# Side-chain edits in a nanobody against L-rhamnose mutarotase

The target was L-rhamnose mutarotase from Acidobacteriota.

Target sequence: MPRYAFKLRIKPEAVEEYEIEHKRVWPELLAKLKSVGISDYSIFRRGQDLTLVLRVDDFDRAWDELDRDPVNQKWQQFMGRLFEPVPDQHNGERFAMLQEVFYLE

Starting nanobody, numbered sequentially along the chain: EVKLVESGGGLVQPGGSLRLSCAASGFAVSTVPNGWYRQTPGKQRDLVADIGRSGMTRYGDSVKGRFTISRDNTKNTVYLQMNSLKPEDTAVYYCARGDVNYGGVETYWGQGTQVTVSS

Here is the predicted structure of the unmutated complex.
Amino acid sequence: MPRYAFKLRIKPEAVEEYEIEHKRVWPELLAKLKSVGISDYSIFRRGQDLTLVLRVDDFDRAWDELDRDPVNQKWQQFMGRLFEPVPDQHNGERFAMLQEVFYLE
Amino acid sequence: EVKLVESGGGLVQPGGSLRLSCAASGFAVSTVPNGWYRQTPGKQRDLVADIGRSGMTRYGDSVKGRFTISRDNTKNTVYLQMNSLKPEDTAVYYCARGDVNYGGVETYWGQGTQVTVSS
Repeated sequence: MPRYAFKLRIKPEAVEEYEIEHKRVWPELLAKLKSVGISDYSIFRRGQDLTLVLRVDDFDRAWDELDRDPVNQKWQQFMGRLFEPVPDQHNGERFAMLQEVFYLE
Repeated sequence: EVKLVESGGGLVQPGGSLRLSCAASGFAVSTVPNGWYRQTPGKQRDLVADIGRSGMTRYGDSVKGRFTISRDNTKNTVYLQMNSLKPEDTAVYYCARGDVNYGGVETYWGQGTQVTVSS
């Protein structure tokens, strides 16, 4: 199962709220993430910068489903105000994707 | 600059067909979700069809089996083939791009094209 990593960026004033809400992610959202085939999903933070790492067989298909899902849409509306643009995200990218350059099982 | 330009609307008799085109510039249609919505006066815009990055499609219940969304990445264009048109399909049809990020979905709209189904 392929691994993917990407970056997001939160507003400086949003760090505490972001961390609190990610300790109590809605059970329905967790179930939906699993239902689209996502596993080993971690979010790491340093300052305003987030690094998200996960496994999924088809990244684009999973996000096509998530973007259409009402529970995920409500979560995105709830959390969306906490974010600002990632400075080095290229035009046309869904996310600022990271290239995996090393992996040890 | 991001632009979405709809064309192909017009007057058609019940049972007829139309093909709507949405020419995109400033982005590649293959990189974001795109869709068609329609609106009648005094009502909200309803989903007609969309197509995701992976090519997955979705249709509104009232148009399933009659309408087909597709895209041509070479022409950077999204199409809506509308068959077996009914008077109830009369609306302004909007091409839309989903600007999706972690924080939510913003929709970028074209100017719309009128479709009128009438005897």

All structures and outcomes described here are model predictions, and none has been checked by experiment.

1. With glutamate in place of Asp50 and glutamine in place of Met56, both in the binder's CDR2 loop, predicted affinity decreased sharply. In the starting design, Asp50 formed a salt bridge with target Arg68, while Met56 lay against Arg61, Asp64 and Glu65 on the same target helix. The variant could not be placed reliably on the target. Glutamate keeps the charge but reaches farther, and glutamine is more polar than methionine, so either could have upset the fit.

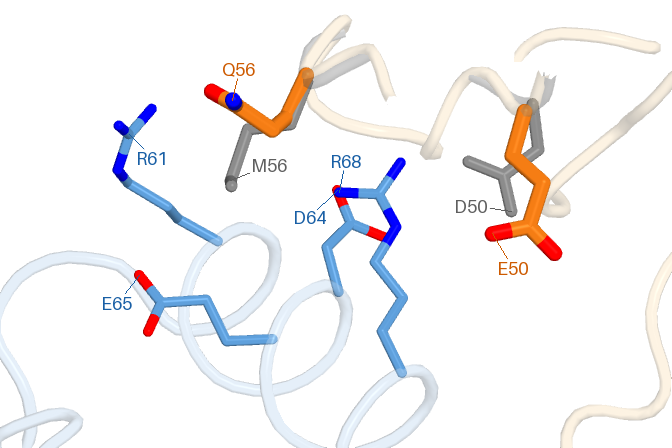
Glu50 and Gln56 overlaid on the earlier pose near target Arg61, Asp64, Glu65 and Arg68, with old side chains gray, new ones orange and target residues blue. These views use one predicted model apiece and draw its polar contacts as dashes; the text follows the consensus of the predictions, so the two can differ.

2. Glutamine in place of Val100 and alanine in place of Gly103, both in CDR3, left predicted affinity about the same. Gln100 still rested against target Asp67 and Arg94, but the backbone hydrogen bond to Arg94 disappeared, as did the one from position 103 to target Gly80. The binder shifted, and its Tyr102 picked up packing against target Gln76 and Phe95. Gains and losses may have cancelled, and the starting design remained the current lead.

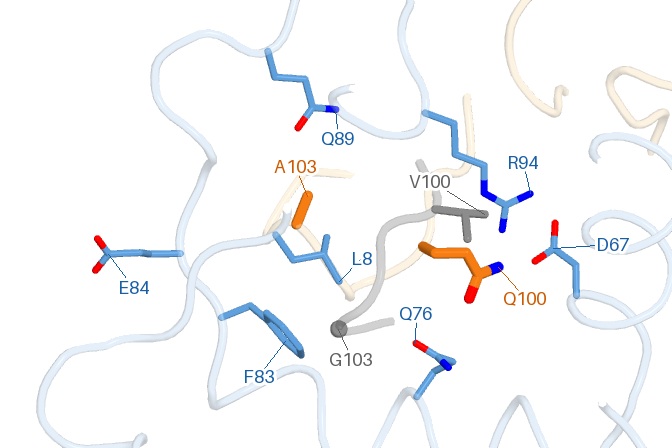
Glutamine in place of Val100 and alanine in place of Gly103, with target residues including Asp67, Phe83, Glu84 and Arg94.

3. A variant with proline in place of Tyr102 and alanine in place of Gly104, both in CDR3, underperformed in silico. The tyrosine had packed against the target's hydrophobic Leu8 and Phe83, whereas Gly104 only grazed target Gln76 and Gly80. No dependable pose emerged. Losing the aromatic ring or restricting the loop's backbone could each have contributed.

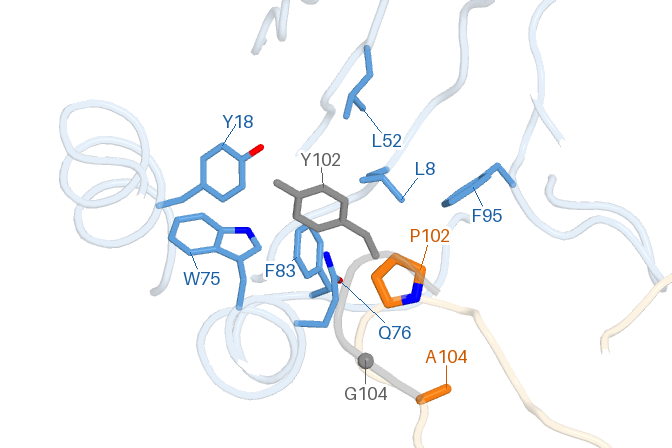
Proline in place of Tyr102 and alanine in place of Gly104, with target residues including Leu8, Gln76, Phe83 and Phe95.

4. Given histidine in place of Gly52 in CDR2 and isoleucine in place of Asn101 in CDR3, the modelled interface deteriorated severely. Both original residues made only marginal contact, Gly52 with target Asp64 and Arg68, and Asn101 with target Gln76 and Arg94. The variant's placement was uncertain. A histidine ring may have been too large to fit beside the target helix, although the isoleucine could also have been responsible.

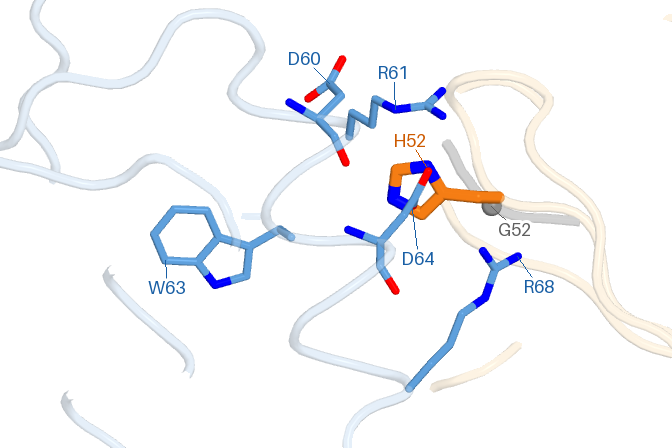
Histidine in place of Gly52, overlaid on the earlier pose beside target Asp60, Arg61, Trp63, Asp64 and Arg68.

5. Glycine in place of Arg53, in CDR2, decreased predicted affinity. The arginine had formed a salt bridge with target Asp60, packed against target Arg94 and made a backbone hydrogen bond to target Asp64. Without it, the model found no convincing pose. Glycine removes the whole side chain and loosens the backbone, and either effect might have unsettled this part of the loop.

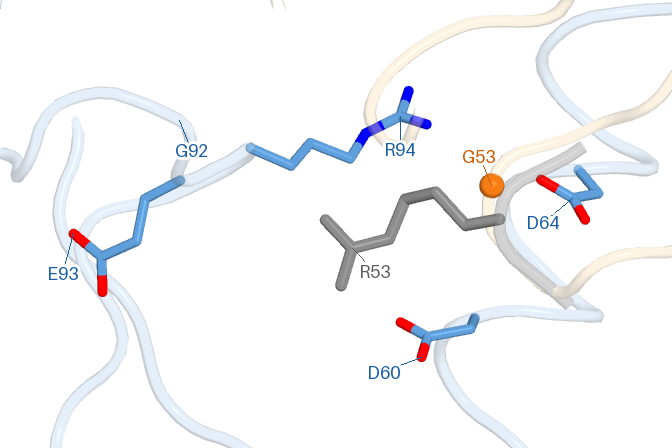
Glycine in place of Arg53, with target Asp60, Asp64, Gly92, Glu93 and Arg94.

6. With threonine in place of Gly52 as its only edit, this CDR2 variant underperformed the current lead in silico by a wide margin. Glycine had just brushed target Asp64 and Arg68, and the threonine version could not be positioned with confidence. Since even a modest branched side chain was costly, glycine probably mattered for the close approach or backbone shape it allowed.

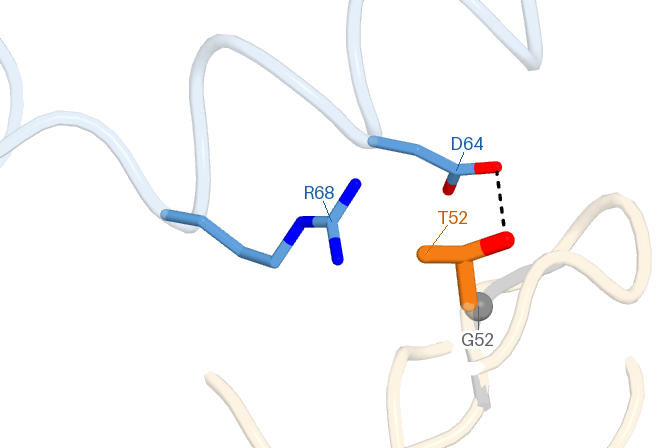
Threonine in place of Gly52, beside target Asp64 and Arg68.

7. Serine in place of Met56 in CDR2, together with leucine in place of Gly103 in CDR3, greatly improved the modelled interface. Ser56 traded methionine's packing for hydrogen bonds to target Asp64 and Arg68, keeping the backbone bond to Arg68. Leu103 gave up glycine's backbone bond to target Gly80 and settled against the target loop at Phe83, Glu84 and Pro85. Elsewhere, binder Tyr102 reached target Phe95 and binder Val105 gained a backbone hydrogen bond to target Gln77, while binder Arg53 lost its salt bridge. A small hydroxyl plausibly suited the charged helix, and leucine the phenylalanine and proline rings, but their shares of the gain could not be separated. This variant became the current lead.

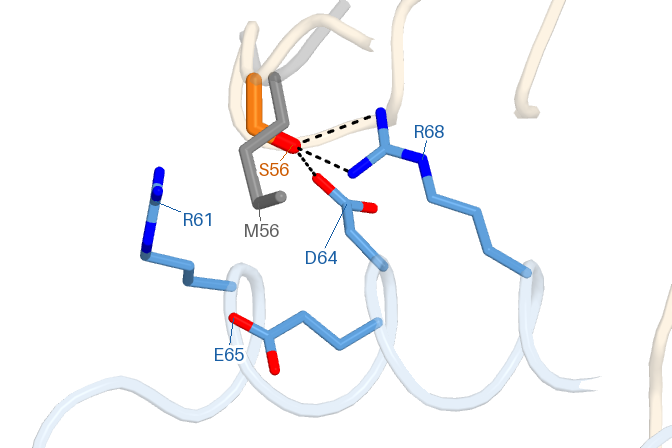
Serine in place of Met56, with target Arg61, Asp64, Glu65 and Arg68.

8. The next variant carried glutamine in place of Arg58 in CDR2 and methionine in place of Tyr102 in CDR3, and its predicted affinity decreased steeply. Gln58 kept the packing against target Arg68 without placing a second positive charge beside it. Met102 still touched target Leu8 and Phe83, but lacked tyrosine's contact with target Phe95 and its hydrogen bonds to Gln89 and the Val86 backbone. Binder Val105 also lost its hold on target Gln73 and Gln77, although binder Arg53 regained its salt bridge. Any relief from charge repulsion was apparently outweighed, and either edit could have been the cause.

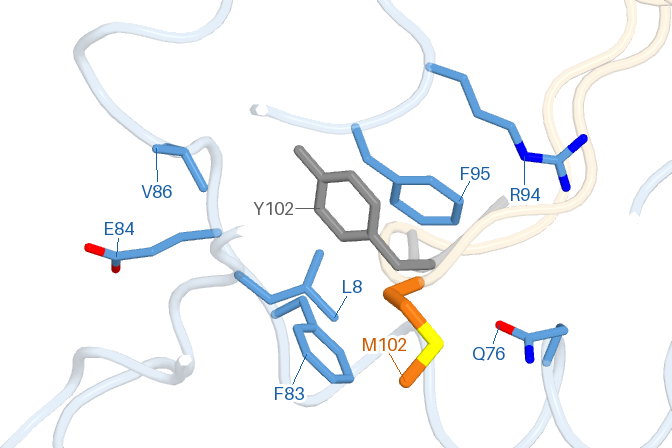
Methionine in place of Tyr102, with target residues including Leu8, Phe83, Val86 and Phe95.

9. Proline in place of Tyr102, paired with serine in place of Gly104 in CDR3, roughly matched the current lead in silico and was not kept. Pro102 lay against target Arg94 and Phe95, without tyrosine's hydrogen bonds or its packing against target Leu8 and Phe83. Ser104 made no consistent contact, and binder Val100 lost its packing. The contacts did not explain why so many losses cost so little. Proline had fared worse in variant 3, but both the partner edit and the parent design differed there.

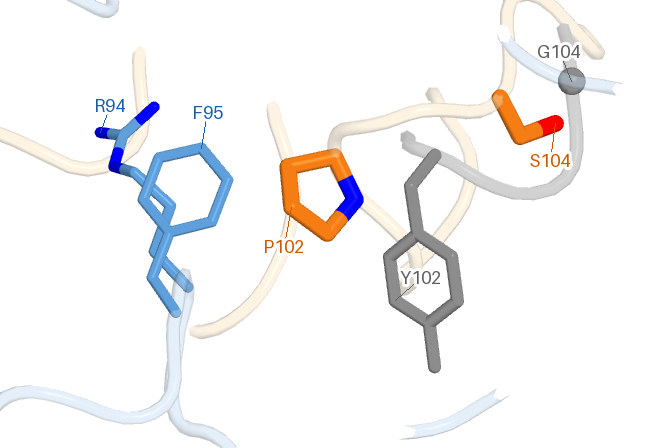
Proline in place of Tyr102 and serine in place of Gly104 near target Arg94 and Phe95, with the old binder overlaid on the new pose.

10. With glutamine in place of Ser56 in CDR2, the modelled interface deteriorated drastically. Serine had hydrogen-bonded to target Asp64 and Arg68, whereas the variant had no well-defined binding position. Glutamine can also form hydrogen bonds, but its polar group sits farther from the backbone, which suggests that reach mattered here. It may likewise have contributed to the loss in variant 1.

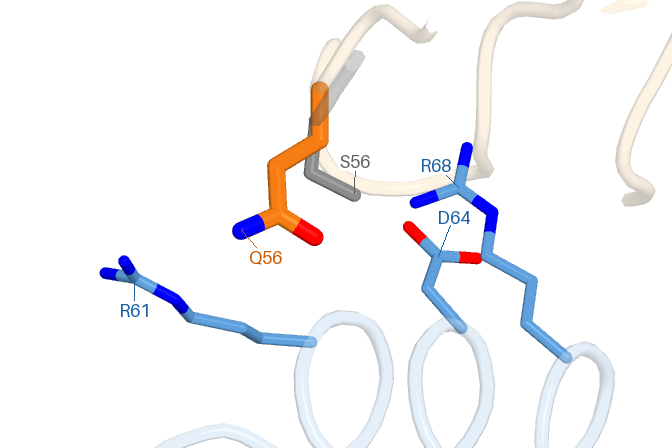
Glutamine in place of Ser56, with target Arg61, Asp64 and Arg68.

11. Proline in place of Arg53 in CDR2 and tyrosine in place of Leu103 in CDR3 brought a large decrease in predicted affinity. Arg53 had hydrogen-bonded to target Asp64 and Gly92, and Leu103 had covered target Phe83, Glu84 and Pro85. The variant gave no trustworthy pose. Proline cannot donate a backbone hydrogen bond, and tyrosine may have been too bulky for leucine's spot, so both were plausible culprits.

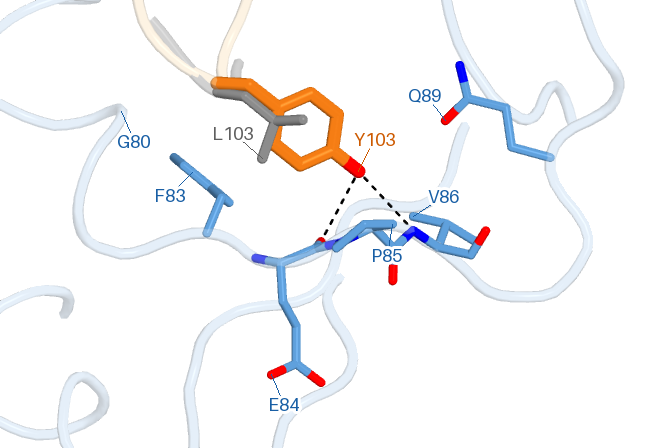
Tyrosine in place of Leu103, with target Gly80, Phe83, Glu84, Pro85, Val86 and Gln89.

12. Isoleucine in place of Thr57, in CDR2, left the modelled interface essentially unchanged. Both residues only skimmed target Arg68, so exchanging a hydroxyl for hydrocarbon probably had little to act on. The edit was not carried forward.

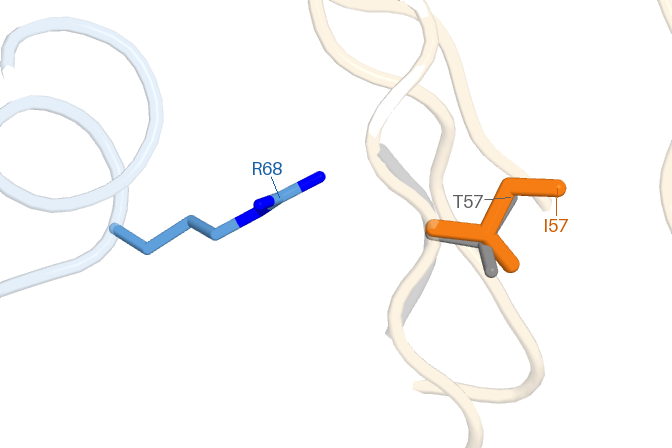
Isoleucine in place of Thr57, near target Arg68.

13. With threonine in place of Ser56 in CDR2, the variant outperformed the current lead in silico and replaced it. Threonine preserved serine's hydrogen bonds to target Asp64 and Arg68 and added packing against target Arg61 and Asp64. Its extra methyl group seemed to recover some of the contact methionine had offered, while the hydroxyl stayed close to the backbone.

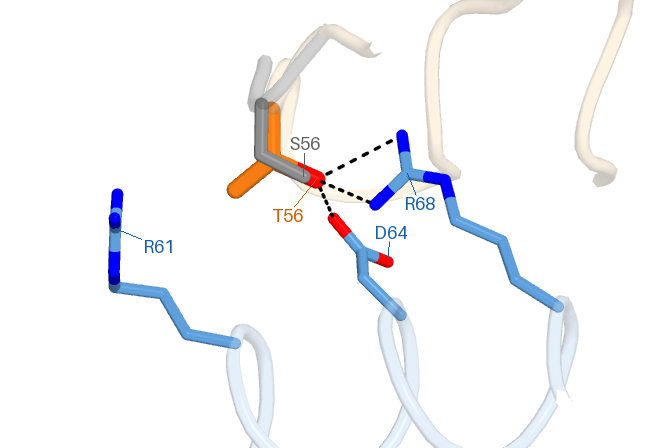
Threonine in place of Ser56, with target Arg61, Asp64 and Arg68.

14. Serine in place of Arg53, in CDR2, decreased predicted affinity sharply. Serine kept the backbone hydrogen bond to target Asp64 and added one from its side chain. However, arginine's bond to the backbone of target Gly92 and its packing against target Arg94 were gone. Reaching that loop appeared to be worth more than an extra bond to the helix, even at the price of bringing like charges together.

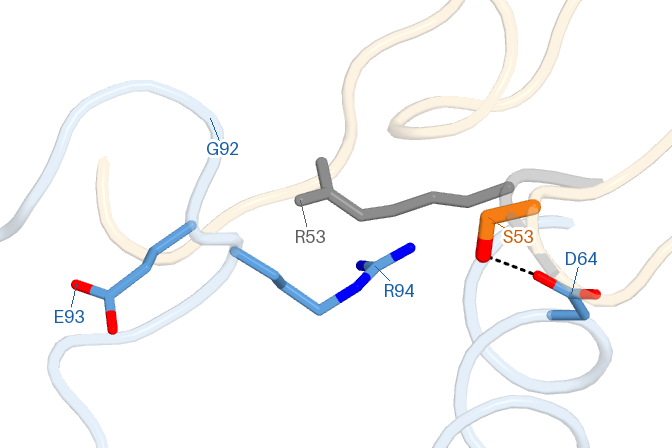
Serine in place of Arg53, with target Asp64, Gly92, Glu93 and Arg94.

15. With leucine in place of Pro33 in CDR1 and isoleucine in place of Gly98 in CDR3, the modelled interface improved substantially. Proline had touched target Asp67, while leucine spanned both Asp67 and Arg68, and binder Asp50 now packed against Arg68 as well. Ile98 made only glancing contact with target Gln73, where glycine had made no lasting contact. Leucine may have filled space around the Asp50 salt bridge and isoleucine may have steadied CDR3, but neither was tried alone. Both edits entered the current lead.

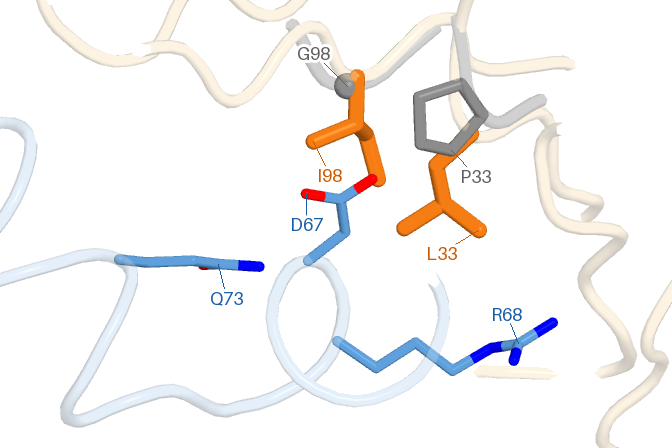
Leucine in place of Pro33 and isoleucine in place of Gly98, with target Asp67, Arg68 and Gln73.

16. A CDR2 variant with tryptophan in place of both Arg53 and Ser54 underperformed heavily in silico. Trp53 lay against target Gly92, Glu93 and Arg94 but lacked arginine's hydrogen bond to Gly92. Trp54 spread over target Phe59, Asp60, Trp63, Asp64 and Arg94, exchanging serine's side-chain bond to Asp64 for one to Asp60. Meanwhile, binder Thr56 lost contact with target Arg61, and binder Tyr102 with target Phe95. The many new contacts did not account for the outcome, though burying charged target residues under large rings may have been costly.

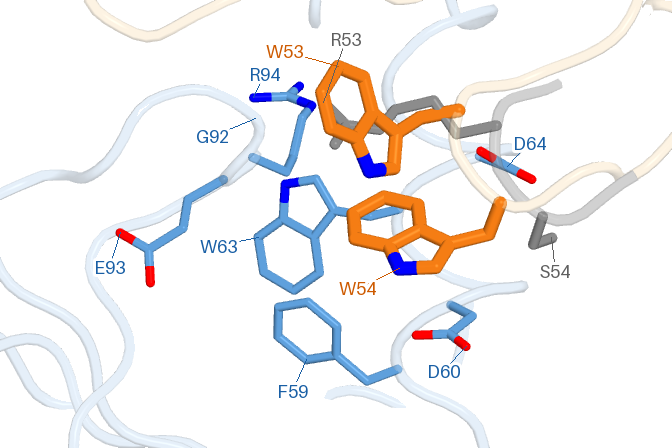
Tryptophan in place of Arg53 and Ser54, with target Phe59, Asp60, Trp63, Asp64, Gly92, Glu93 and Arg94.

17. With leucine in place of Gly104 in CDR3, predicted affinity decreased, and the edit was dropped. Glycine had lightly touched target Gln76, Gln77 and Gly80, while leucine found no stable partner. Binder Val105 gained packing against target Gln76 and Gln77, but binder Tyr102 lost contact with target Pro85. The leucine may have reshaped the loop without gaining anything for its own hydrophobic side chain.

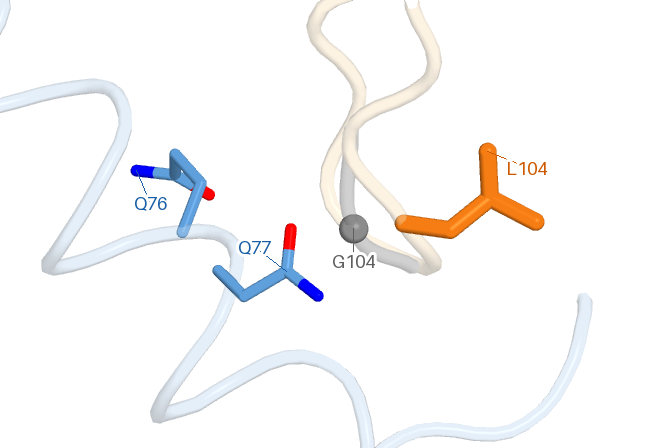
Leucine in place of Gly104, near target Gln76 and Gln77.

The best design overall was variant 15, which far outperformed the starting nanobody in silico and had a confidently modelled interface. It differed from the start by carrying Leu33, Thr56, Ile98 and Leu103.

Final sequence: EVKLVESGGGLVQPGGSLRLSCAASGFAVSTVLNGWYRQTPGKQRDLVADIGRSGTTRYGDSVKGRFTISRDNTKNTVYLQMNSLKPEDTAVYYCARIDVNYLGVETYWGQGTQVTVSS

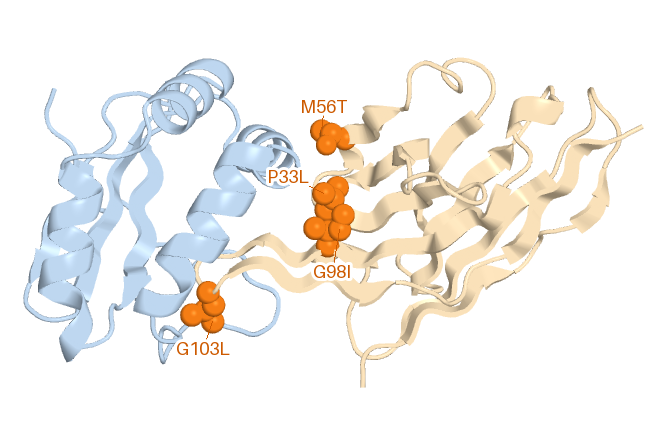
The whole final complex, with the target pale blue, the binder pale orange and the side chains that differ from the start as orange spheres.

Against the target's charged helix, from Asp60 to Arg68, the predictions favored mostly compact polar side chains in CDR2. Binder Asp50 paired with target Arg68, and the hydroxyls of binder Ser54 and Thr56 bonded to target Asp64. At position 56, threonine did better than serine and glutamine far worse. Position 53 favored arginine, whose length let it reach target Gly92 and Arg94. Binder Leu33 added hydrophobic packing along the helix, with a benefit seen only alongside Ile98.

Against the target's more hydrophobic patch of Leu8, Phe83, Pro85 and Phe95, the favored design offered Tyr102 and Leu103, while its Val100 and Val105 rested on nearby target glutamines. Leu103 arrived with another edit, and Tyr102 proved replaceable in one pairing, so neither was shown to be essential. The predictions argued against shortening Arg53, putting glutamine at 56, loading both 53 and 54 with tryptophan, or replacing Gly52 with threonine or Gly104 with leucine, however little those glycines touched the target.